# Design review: a helical minibinder against pyrin

The starting design was a 74-residue minibinder that laid two helices against a largely helical face of pyrin, from Boreoeutheria. Every structure and every effect on binding described here came from computation, not experiment.

Pyrin target: MAKTPSDHLLSTLEELVPYDFEKFKFKLQNTSVQKEHSRIPRSQIQRARPVKMATLLVTYYGEEYAVQLTLQVLRAINQRLLAEELHRAAIQGHWRHLAQG

Starting binder: NNNEEEEEEEYSEEYQEKKEIAWEILGKMMKKVKKAGGGEAAENAAMDIFMMILSLIKKGKITKEELKEILKAL

A model of the two together, with the target as the first chain:
């Protein structure tokens, strides 16, 4: 059973050191989202640890948009290698899951 | 009260209020950085200051009043 994009999202957020995780939060709260989605309240973003953040992202945006938004924010805070790893894993997991399924 | 740091991080209302002010300070610093032309180095400096403030809050070495004065100066 392959890991889901959601599993990789959580792992990615847990790899951010505290400094970069706070940068992620700041950028996330200032990033525009598609208008069909509700925004995560600022207080919930600011208080979240990585596990809670992954939960909030998936709850509010679903797995696919949560991953895309996370990639956007990671790139904006110059976490390009981590973003490339998440993108690659999400595509592999998504492709493998759909192809096999 | 041996786990003040843990309680302040999770449950203390005063700790959370201080963190909220710290987030406002970061927002204003970033706005000033952007008006001054931006740049990764300037943004990182603002972030470094924010992280220092969070550390002071965790250590109980800064008051809500001092945080509000910093915010007013920005």
């Amino acid at each position: 059973m392959a890991k889901t994009p959601s599993d990789h999202l959580l792992s990615t957020l847990e790899e951010l050191v505290p400094y970069d995780f706070e940068k992620f939060k700041f950028k996330l709260q200032n990033t525009s989202v598609q208008k069909e989605h509700s925004r995560i309240p600022r207080s919930q973003i600011q208080r979240a640890r990585p596990v809670k953040m992954a939960t909030l992202l998936v709850t509010y945006y679903g797995e696919e948009y949560a991953v895309q938004l996370t990639l956007q924010v990671l790139r904006a805070i110059n976490q390009r290698l981590l973003a490339e790893e998440l993108h690659r894993a999400a595509i592999q997991g998504h492709w493998r899951h759909l192809a096999q399924g | 009260n041996n786990n003040e740091e843990e309680e302040e991080e999770e449950y203390s209302e005063e700790y959370q209020e201080k963190k909220e002010i710290a987030w406002e300070i970061l927002g204003k610093m970033m706005k000033k950085v952007k008006k001054a032309g931006g740049g990764e180095a300037a943004e990182n400096a603002a972030m470094d200051i924010f992280m220092m403030i969070l550390s002071l809050i965790k250590k109980g070495k800064i008051t809500k009043e001092e945080l509000k004065e910093i915010l007013k100066a920005l």

On the binder's first helix, Trp23 lay against pyrin's Lys25, Phe26, Gln29 and Gln46. Binder Leu26 and Met30 also met pyrin's Phe26, and binder Glu20 formed a salt bridge with its Arg47.

On the second helix, binder Met47, Phe50 and Met51 covered the patch formed by pyrin's Tyr19, Glu22 and Lys23. Hydrogen bonds joined binder Asn44 to pyrin's Tyr19 and Lys23, binder Asp48 to the same tyrosine, and binder Glu40 to pyrin's Asn78.

Each round applied its substitutions to the incumbent, the best design up to that point.

## Round 1: p.Leu26Val + p.Phe50Glu

Here p.Leu26Val + p.Phe50Glu sharply lowered predicted binding. Binder Leu26 had rested on pyrin's Phe26, and binder Phe50 on its Glu22, but the variant could not be placed reliably. Valine may have been too short to reach the ring, while glutamate would have put one negative charge beside another. The starting design remained the incumbent.

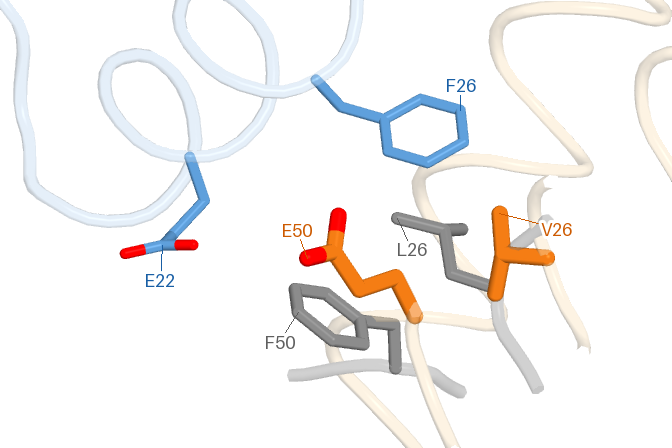
The p.Leu26Val + p.Phe50Glu substitutions near pyrin's Glu22 and Phe26, with old side chains in gray, new ones in orange and target residues in blue. Dashes in these pictures mark polar contacts in a single prediction; the text goes by what most predictions agree on, which may be fewer bonds.

## Round 2: p.Leu26Phe + p.Asp48Tyr

It seemed from the prediction that p.Leu26Phe + p.Asp48Tyr bound far less strongly than the incumbent, and the pair was dropped. Rings replaced both the leucine against pyrin's Phe26 and the aspartate bonded to its Tyr19. Crowding was a possible cause, but without a dependable pose neither ring could be singled out.

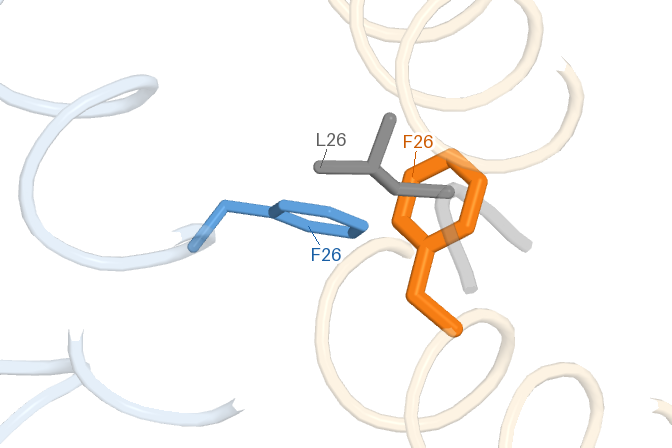
The p.Leu26Phe substitution beside pyrin's Phe26.

## Round 3: p.Leu26Phe + p.Asn44Glu

For p.Leu26Phe + p.Asn44Glu, the computed verdict was an impaired binder, and it was set aside. Binder Asn44 had hydrogen-bonded to pyrin's Lys23 and, through a backbone contact, to its Tyr19. Glutamate might suit a lysine, but it is longer and lacks the amide's hydrogen-bond donor. The pose was uncertain, and the added bulk at binder position 26 could equally have been responsible.

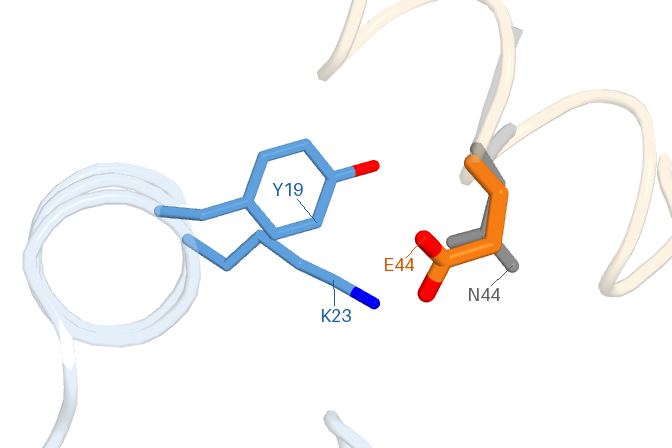
The p.Asn44Glu substitution near pyrin's Tyr19 and Lys23, with the variant superimposed on the earlier design's pose.

## Round 4: p.Met30Asn + p.Met47Arg

Carrying p.Met30Asn + p.Met47Arg, the binder was predicted to be weaker than the incumbent, which stayed. Binder Met30 had touched pyrin's Phe26, while binder Met47 had spanned its Tyr19, Glu22 and Lys23. No trustworthy pose emerged. Trading flexible, nonpolar side chains for polar ones plausibly cost packing, even though arginine could in principle pair with the glutamate.

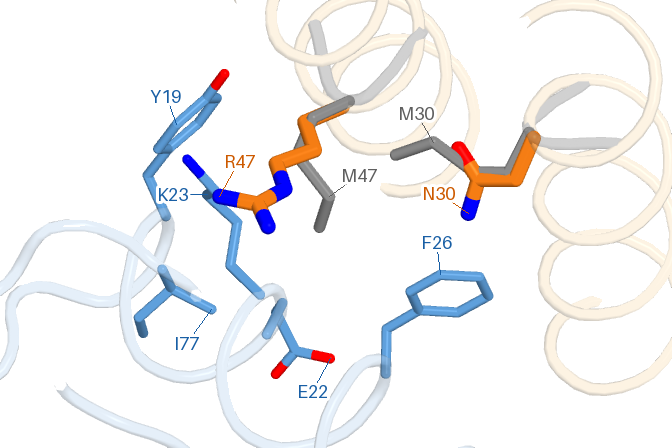
The p.Met30Asn + p.Met47Arg variant overlaid on the earlier pose, with pyrin's Tyr19, Glu22, Lys23 and Phe26.

## Round 5: p.Trp23Gln + p.Asp48Ile

Here p.Trp23Gln + p.Asp48Ile greatly reduced modelled binding and was rejected. Binder Trp23 had spread across pyrin's Lys25, Phe26, Gln29 and Gln46, a surface that glutamine could hardly cover as fully. Isoleucine, meanwhile, could not reproduce the hydrogen bond from binder Asp48 to pyrin's Tyr19. With the placement unresolved, both explanations remained inferences.

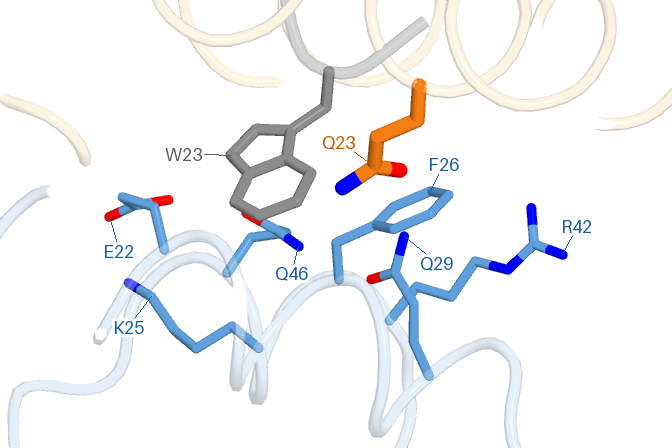
The p.Trp23Gln substitution among pyrin's Lys25, Phe26, Gln29 and Gln46.

## Round 6: p.Gln16His + p.Lys19Ala

The p.Gln16His + p.Lys19Ala variant appeared in the model to bind more strongly, and it became the incumbent. On the first helix, binder Gln16 had only grazed pyrin's Arg47, whereas histidine settled against it, perhaps because a flat ring suits arginine's planar end. Neither lysine nor alanine at binder position 19 made lasting contact with pyrin. An indirect benefit, such as alanine's preference for helices, was still possible, so the credit stayed with the pair.

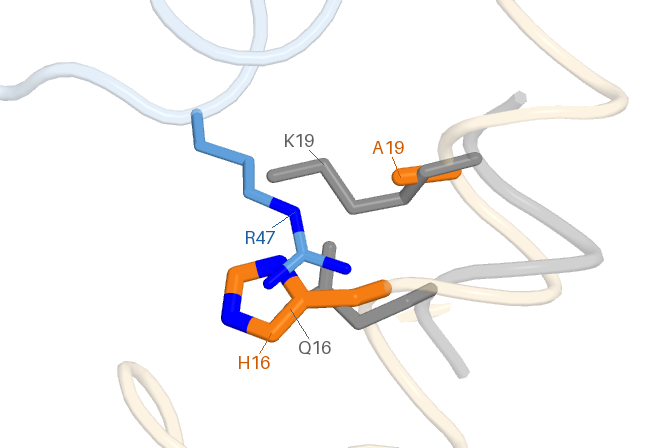
The p.Gln16His + p.Lys19Ala substitutions, shown with pyrin's Arg47.

## Round 7: p.Met51Gln

The predicted verdict on p.Met51Gln was a severely impaired binder, and methionine was retained. Binder Met51 had nestled against pyrin's Tyr19 and Glu22, and its replacement left no convincing pose. Glutamine has a similar length but ends in a polar amide, so this lone substitution suggested that the site depended on nonpolar packing.

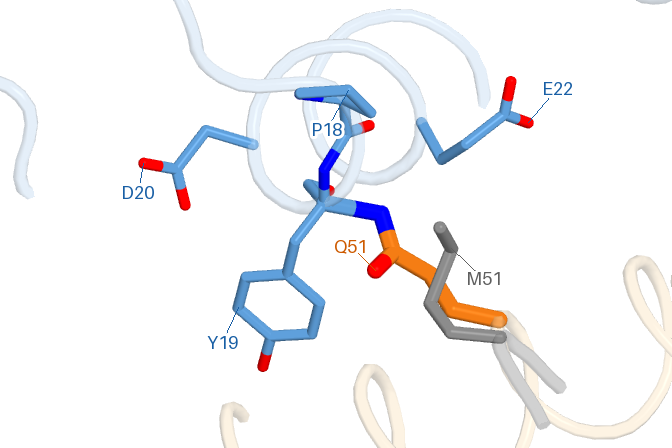
The p.Met51Gln substitution near pyrin's Pro18, Tyr19 and Glu22.

## Round 8: p.Glu7Lys + p.Asn44Gln

With p.Glu7Lys + p.Asn44Gln, the binder was expected to be much weaker than the incumbent, and neither change was kept. Glu7, in the binder's N-terminal loop, had formed a salt bridge with pyrin's Arg49, which lysine would tend to repel. Glutamine preserved the amide of binder Asn44 but lengthened it, possibly upsetting the bonds to pyrin's Tyr19 and Lys23. The variant had no reliable placement in which to check either idea.

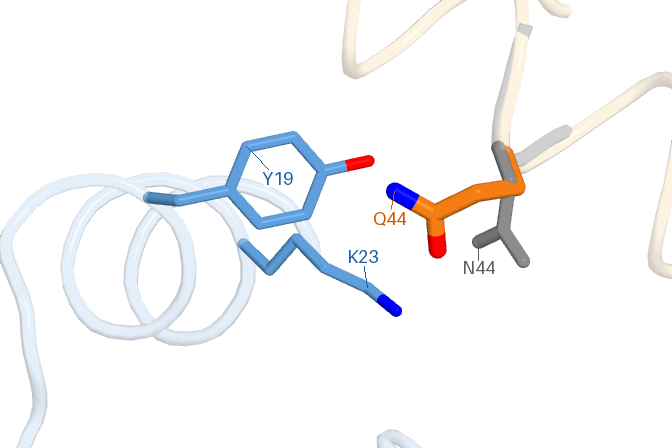
The p.Asn44Gln substitution beside pyrin's Tyr19 and Lys23, with the variant mapped onto the earlier pose.

## Round 9: p.Met47Tyr

Here p.Met47Tyr caused a large drop in predicted binding and was discarded. Binder Met47 had fitted among pyrin's Tyr19, Glu22 and Lys23, but the tyrosine variant found no credible pose. A broad, rigid ring probably could not follow a surface to which methionine could bend. Together with round 4, this pointed to a need for both flexibility and nonpolar character.

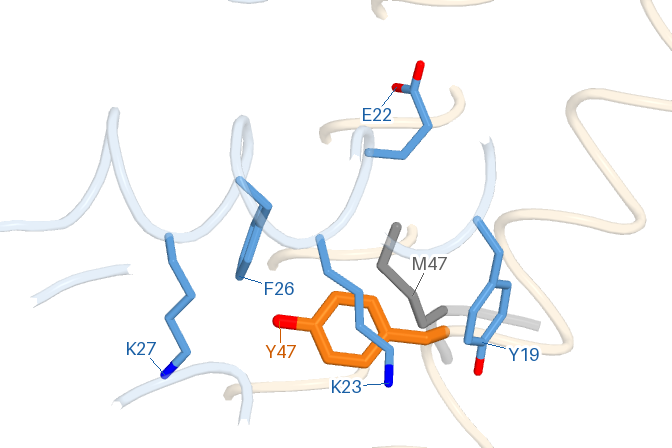
The p.Met47Tyr substitution amid pyrin's Tyr19, Glu22, Lys23 and Phe26.

## Round 10: p.Leu26Phe + p.Phe50Tyr

The model suggested that p.Leu26Phe + p.Phe50Tyr bound far less strongly than the incumbent, which stood. The substitutions enlarged the leucine facing pyrin's Phe26 and added a hydroxyl to the ring facing its Glu22. The pose was again doubtful. Phenylalanine at binder position 26 had now accompanied losses with three different partners, making it the likelier culprit, although it was never tested alone.

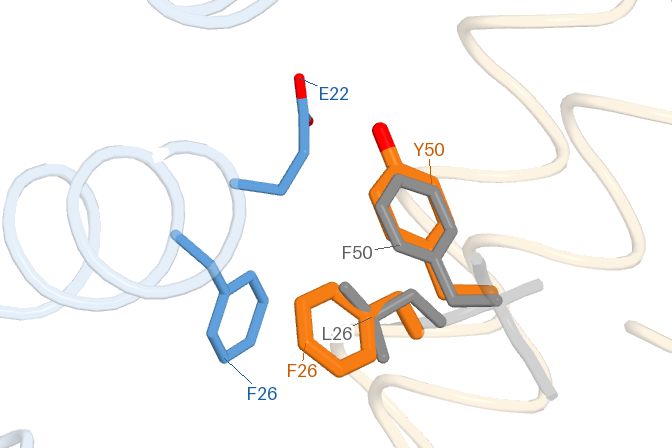
The p.Leu26Phe + p.Phe50Tyr substitutions with pyrin's Glu22 and Phe26.

## Round 11: p.His16Pro + p.Asn44Asp

For p.His16Pro + p.Asn44Asp, the modelled verdict was a badly impaired binder, and the pair went no further. Proline removed the ring that had leaned on pyrin's Arg47 and may have distorted the binder's first helix. Aspartate kept the size of binder Asn44 but lost its side-chain donor near pyrin's Tyr19 and Lys23. No settled pose was available to distinguish these effects.

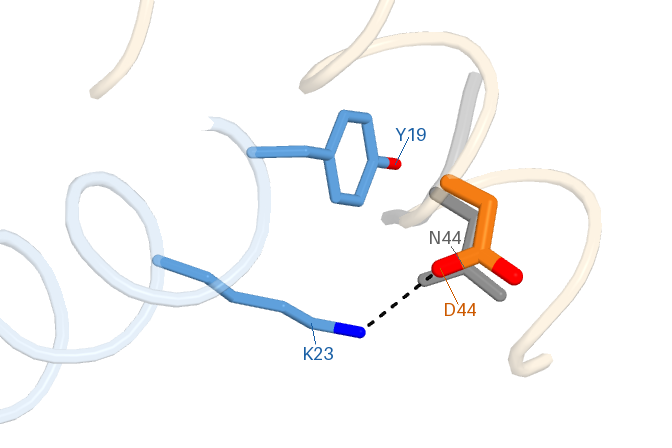
The p.Asn44Asp substitution next to pyrin's Tyr19 and Lys23.

## Round 12: p.Glu10Arg + p.Phe50Trp

Carrying p.Glu10Arg + p.Phe50Trp, the binder was predicted to be far weaker, leaving the incumbent unchanged. Glu10, in the binder's loop, had paired with pyrin's Arg49, so arginine reversed a complementary charge. Tryptophan may also have been too large for the place where binder Phe50 met pyrin's Glu22. How the variant sat remained unclear.

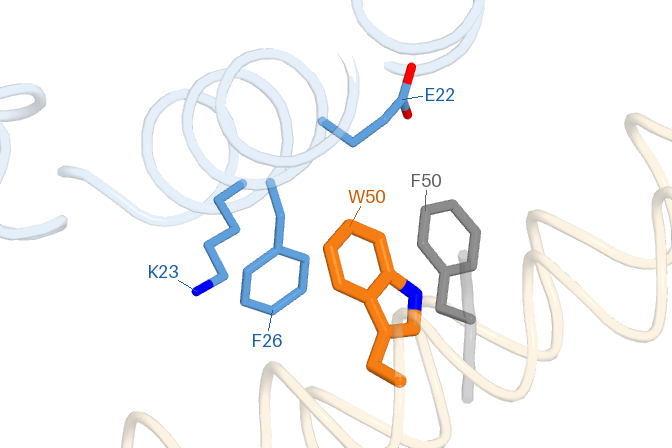
The p.Phe50Trp substitution near pyrin's Glu22, Lys23 and Phe26.

## Round 13: p.Leu26Ile + p.Met30Leu

Here p.Leu26Ile + p.Met30Leu steeply lowered computed binding and was not adopted. Both original side chains had pressed on pyrin's Phe26, and although both replacements were hydrophobic, no secure pose resulted. Shape probably mattered around this ring: isoleucine branches closer to the backbone than leucine, and leucine has less reach than methionine.

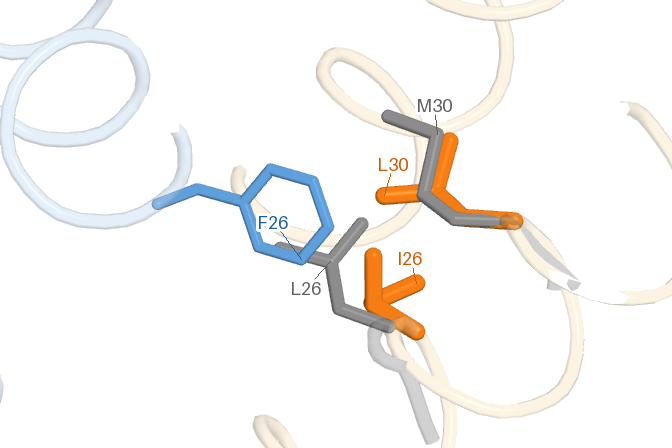
The p.Leu26Ile + p.Met30Leu variant placed on the earlier pose, beside pyrin's Phe26.

## Round 14: p.Asp48Trp + p.Phe50Tyr

It seemed from the model that p.Asp48Trp + p.Phe50Tyr bound more strongly, and this variant took over as incumbent. Binder Asp48 had both touched and hydrogen-bonded to pyrin's Tyr19. Tryptophan gave up the bond but kept the packing, offering a broad aromatic face. Binder Tyr50 stayed against pyrin's Glu22 and added a hydrogen bond to it, as suits a hydroxyl beside a carboxylate. Further hydrogen bonds appeared from binder Trp23 to pyrin's Gln29 and from binder Asn44 to its Tyr19.

Neither substitution was isolated. Still, the result strengthened the suspicion that p.Leu26Phe had caused the loss in round 10, and it showed that a large ring could fit at binder position 48.

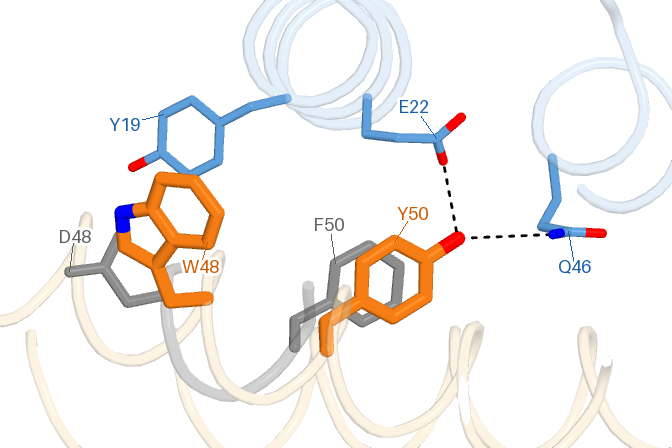
The p.Asp48Trp + p.Phe50Tyr substitutions with pyrin's Tyr19, Glu22 and Gln46.

## Round 15: p.Gly27Glu

The computed verdict on p.Gly27Glu was an improved binder, and it became the incumbent. Gly27, on the binder's first helix, had scarcely brushed pyrin's Phe26. Glutamate reached out to hydrogen-bond with pyrin's Gln29 and form a salt bridge with its Arg42, which also gained a bridge from binder Glu20. This substitution alone accounted for the gain, probably through these polar contacts and perhaps also by steadying the helix.

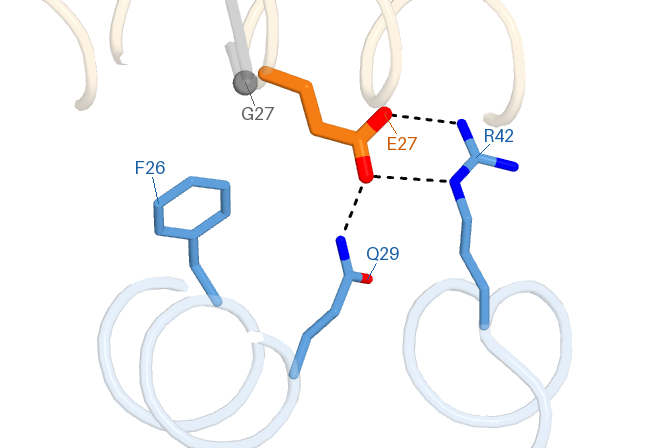
The p.Gly27Glu substitution near pyrin's Phe26, Gln29 and Arg42.

## Round 16: p.Tyr11Gln + p.Glu40His

With p.Tyr11Gln + p.Glu40His, the binder was predicted to be about as strong as the incumbent, which was retained. Tyr11, in the binder's loop, had lain against and hydrogen-bonded to pyrin's Arg49, whereas glutamine hardly reached it. Binder Glu40 had by then only skimmed pyrin's Asn78, and histidine made no consistent contact. These peripheral interactions apparently contributed little, unless the two changes offset each other.

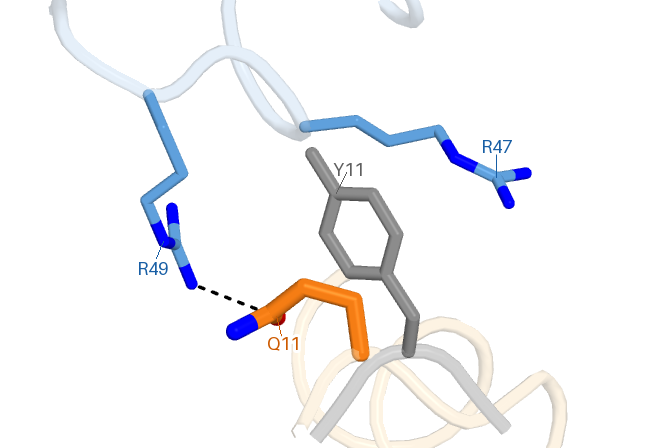
The p.Tyr11Gln substitution beside pyrin's Arg47 and Arg49.

## Round 17: p.Trp23Gln + p.Asn44Asp

Here p.Trp23Gln + p.Asn44Asp heavily reduced predicted binding and was rejected. Binder Gln23 hydrogen-bonded to pyrin's Gln29, Arg42 and Gln46 and still packed against the latter two, but it lost tryptophan's contact with pyrin's Lys25 and Phe26. Binder Asp44 formed a salt bridge with pyrin's Lys23 while giving up the bond to its Tyr19. Elsewhere, binder Glu27 lost its bond to pyrin's Gln29, and binder Tyr50 came away from its Glu22. The new polar contacts apparently could not make up for this wider loosening.

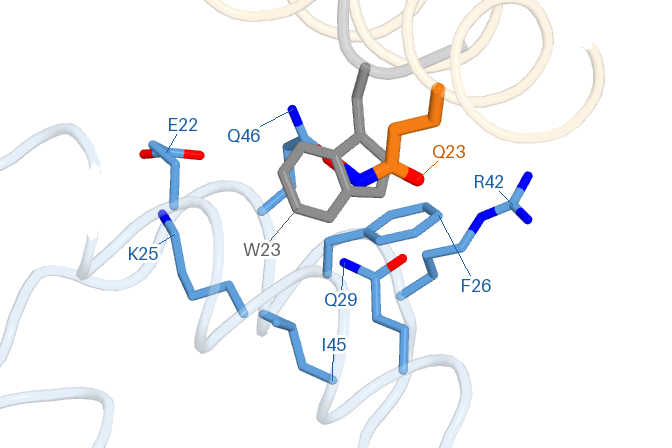
The p.Trp23Gln substitution among pyrin's Lys25, Phe26, Gln29, Arg42 and Gln46.

## The best design and what pyrin favored

The best design, from round 15, carried p.Gln16His + p.Lys19Ala + p.Gly27Glu + p.Asp48Trp + p.Phe50Tyr. It was predicted to bind far better than the start, with a confidently modelled interface.

Final binder: NNNEEEEEEEYSEEYHEKAEIAWEILEKMMKKVKKAGGGEAAENAAMWIYMMILSLIKKGKITKEELKEILKAL

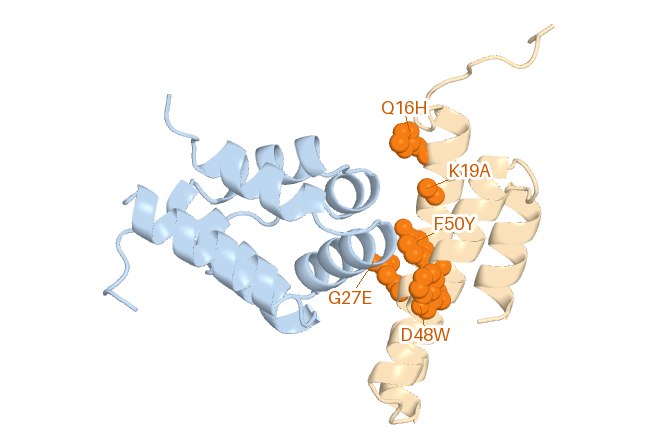
The final complex, with pyrin in pale blue, the binder in pale orange and side chains that differ from the start as orange spheres.

On the binder's first helix, the predictions favored Trp23, Leu26 and Met30 as a closely fitted nonpolar cover for pyrin's Phe26. Around it, they favored acidic side chains at binder positions 20 and 27 facing pyrin's Arg42, and histidine at binder position 16 against its Arg47.

On the second helix, they favored flexible methionines at binder positions 47 and 51 over pyrin's Tyr19 and Glu22. Flanking these were binder Trp48, a broad ring on that tyrosine, and binder Tyr50, a hydrogen-bond donor to that glutamate. A short, neutral amide at binder position 44 linked pyrin's Tyr19 and Lys23.

The clearest changes to avoid, each tested alone, were a polar glutamine at binder position 51 and a rigid tyrosine at 47. Paired substitutions also argued, less directly, against replacing binder Trp23, Leu26, Met30 or Asn44, putting proline in the first helix, or placing positive charge opposite pyrin's Arg49. Binder positions 11 and 40 looked more forgiving.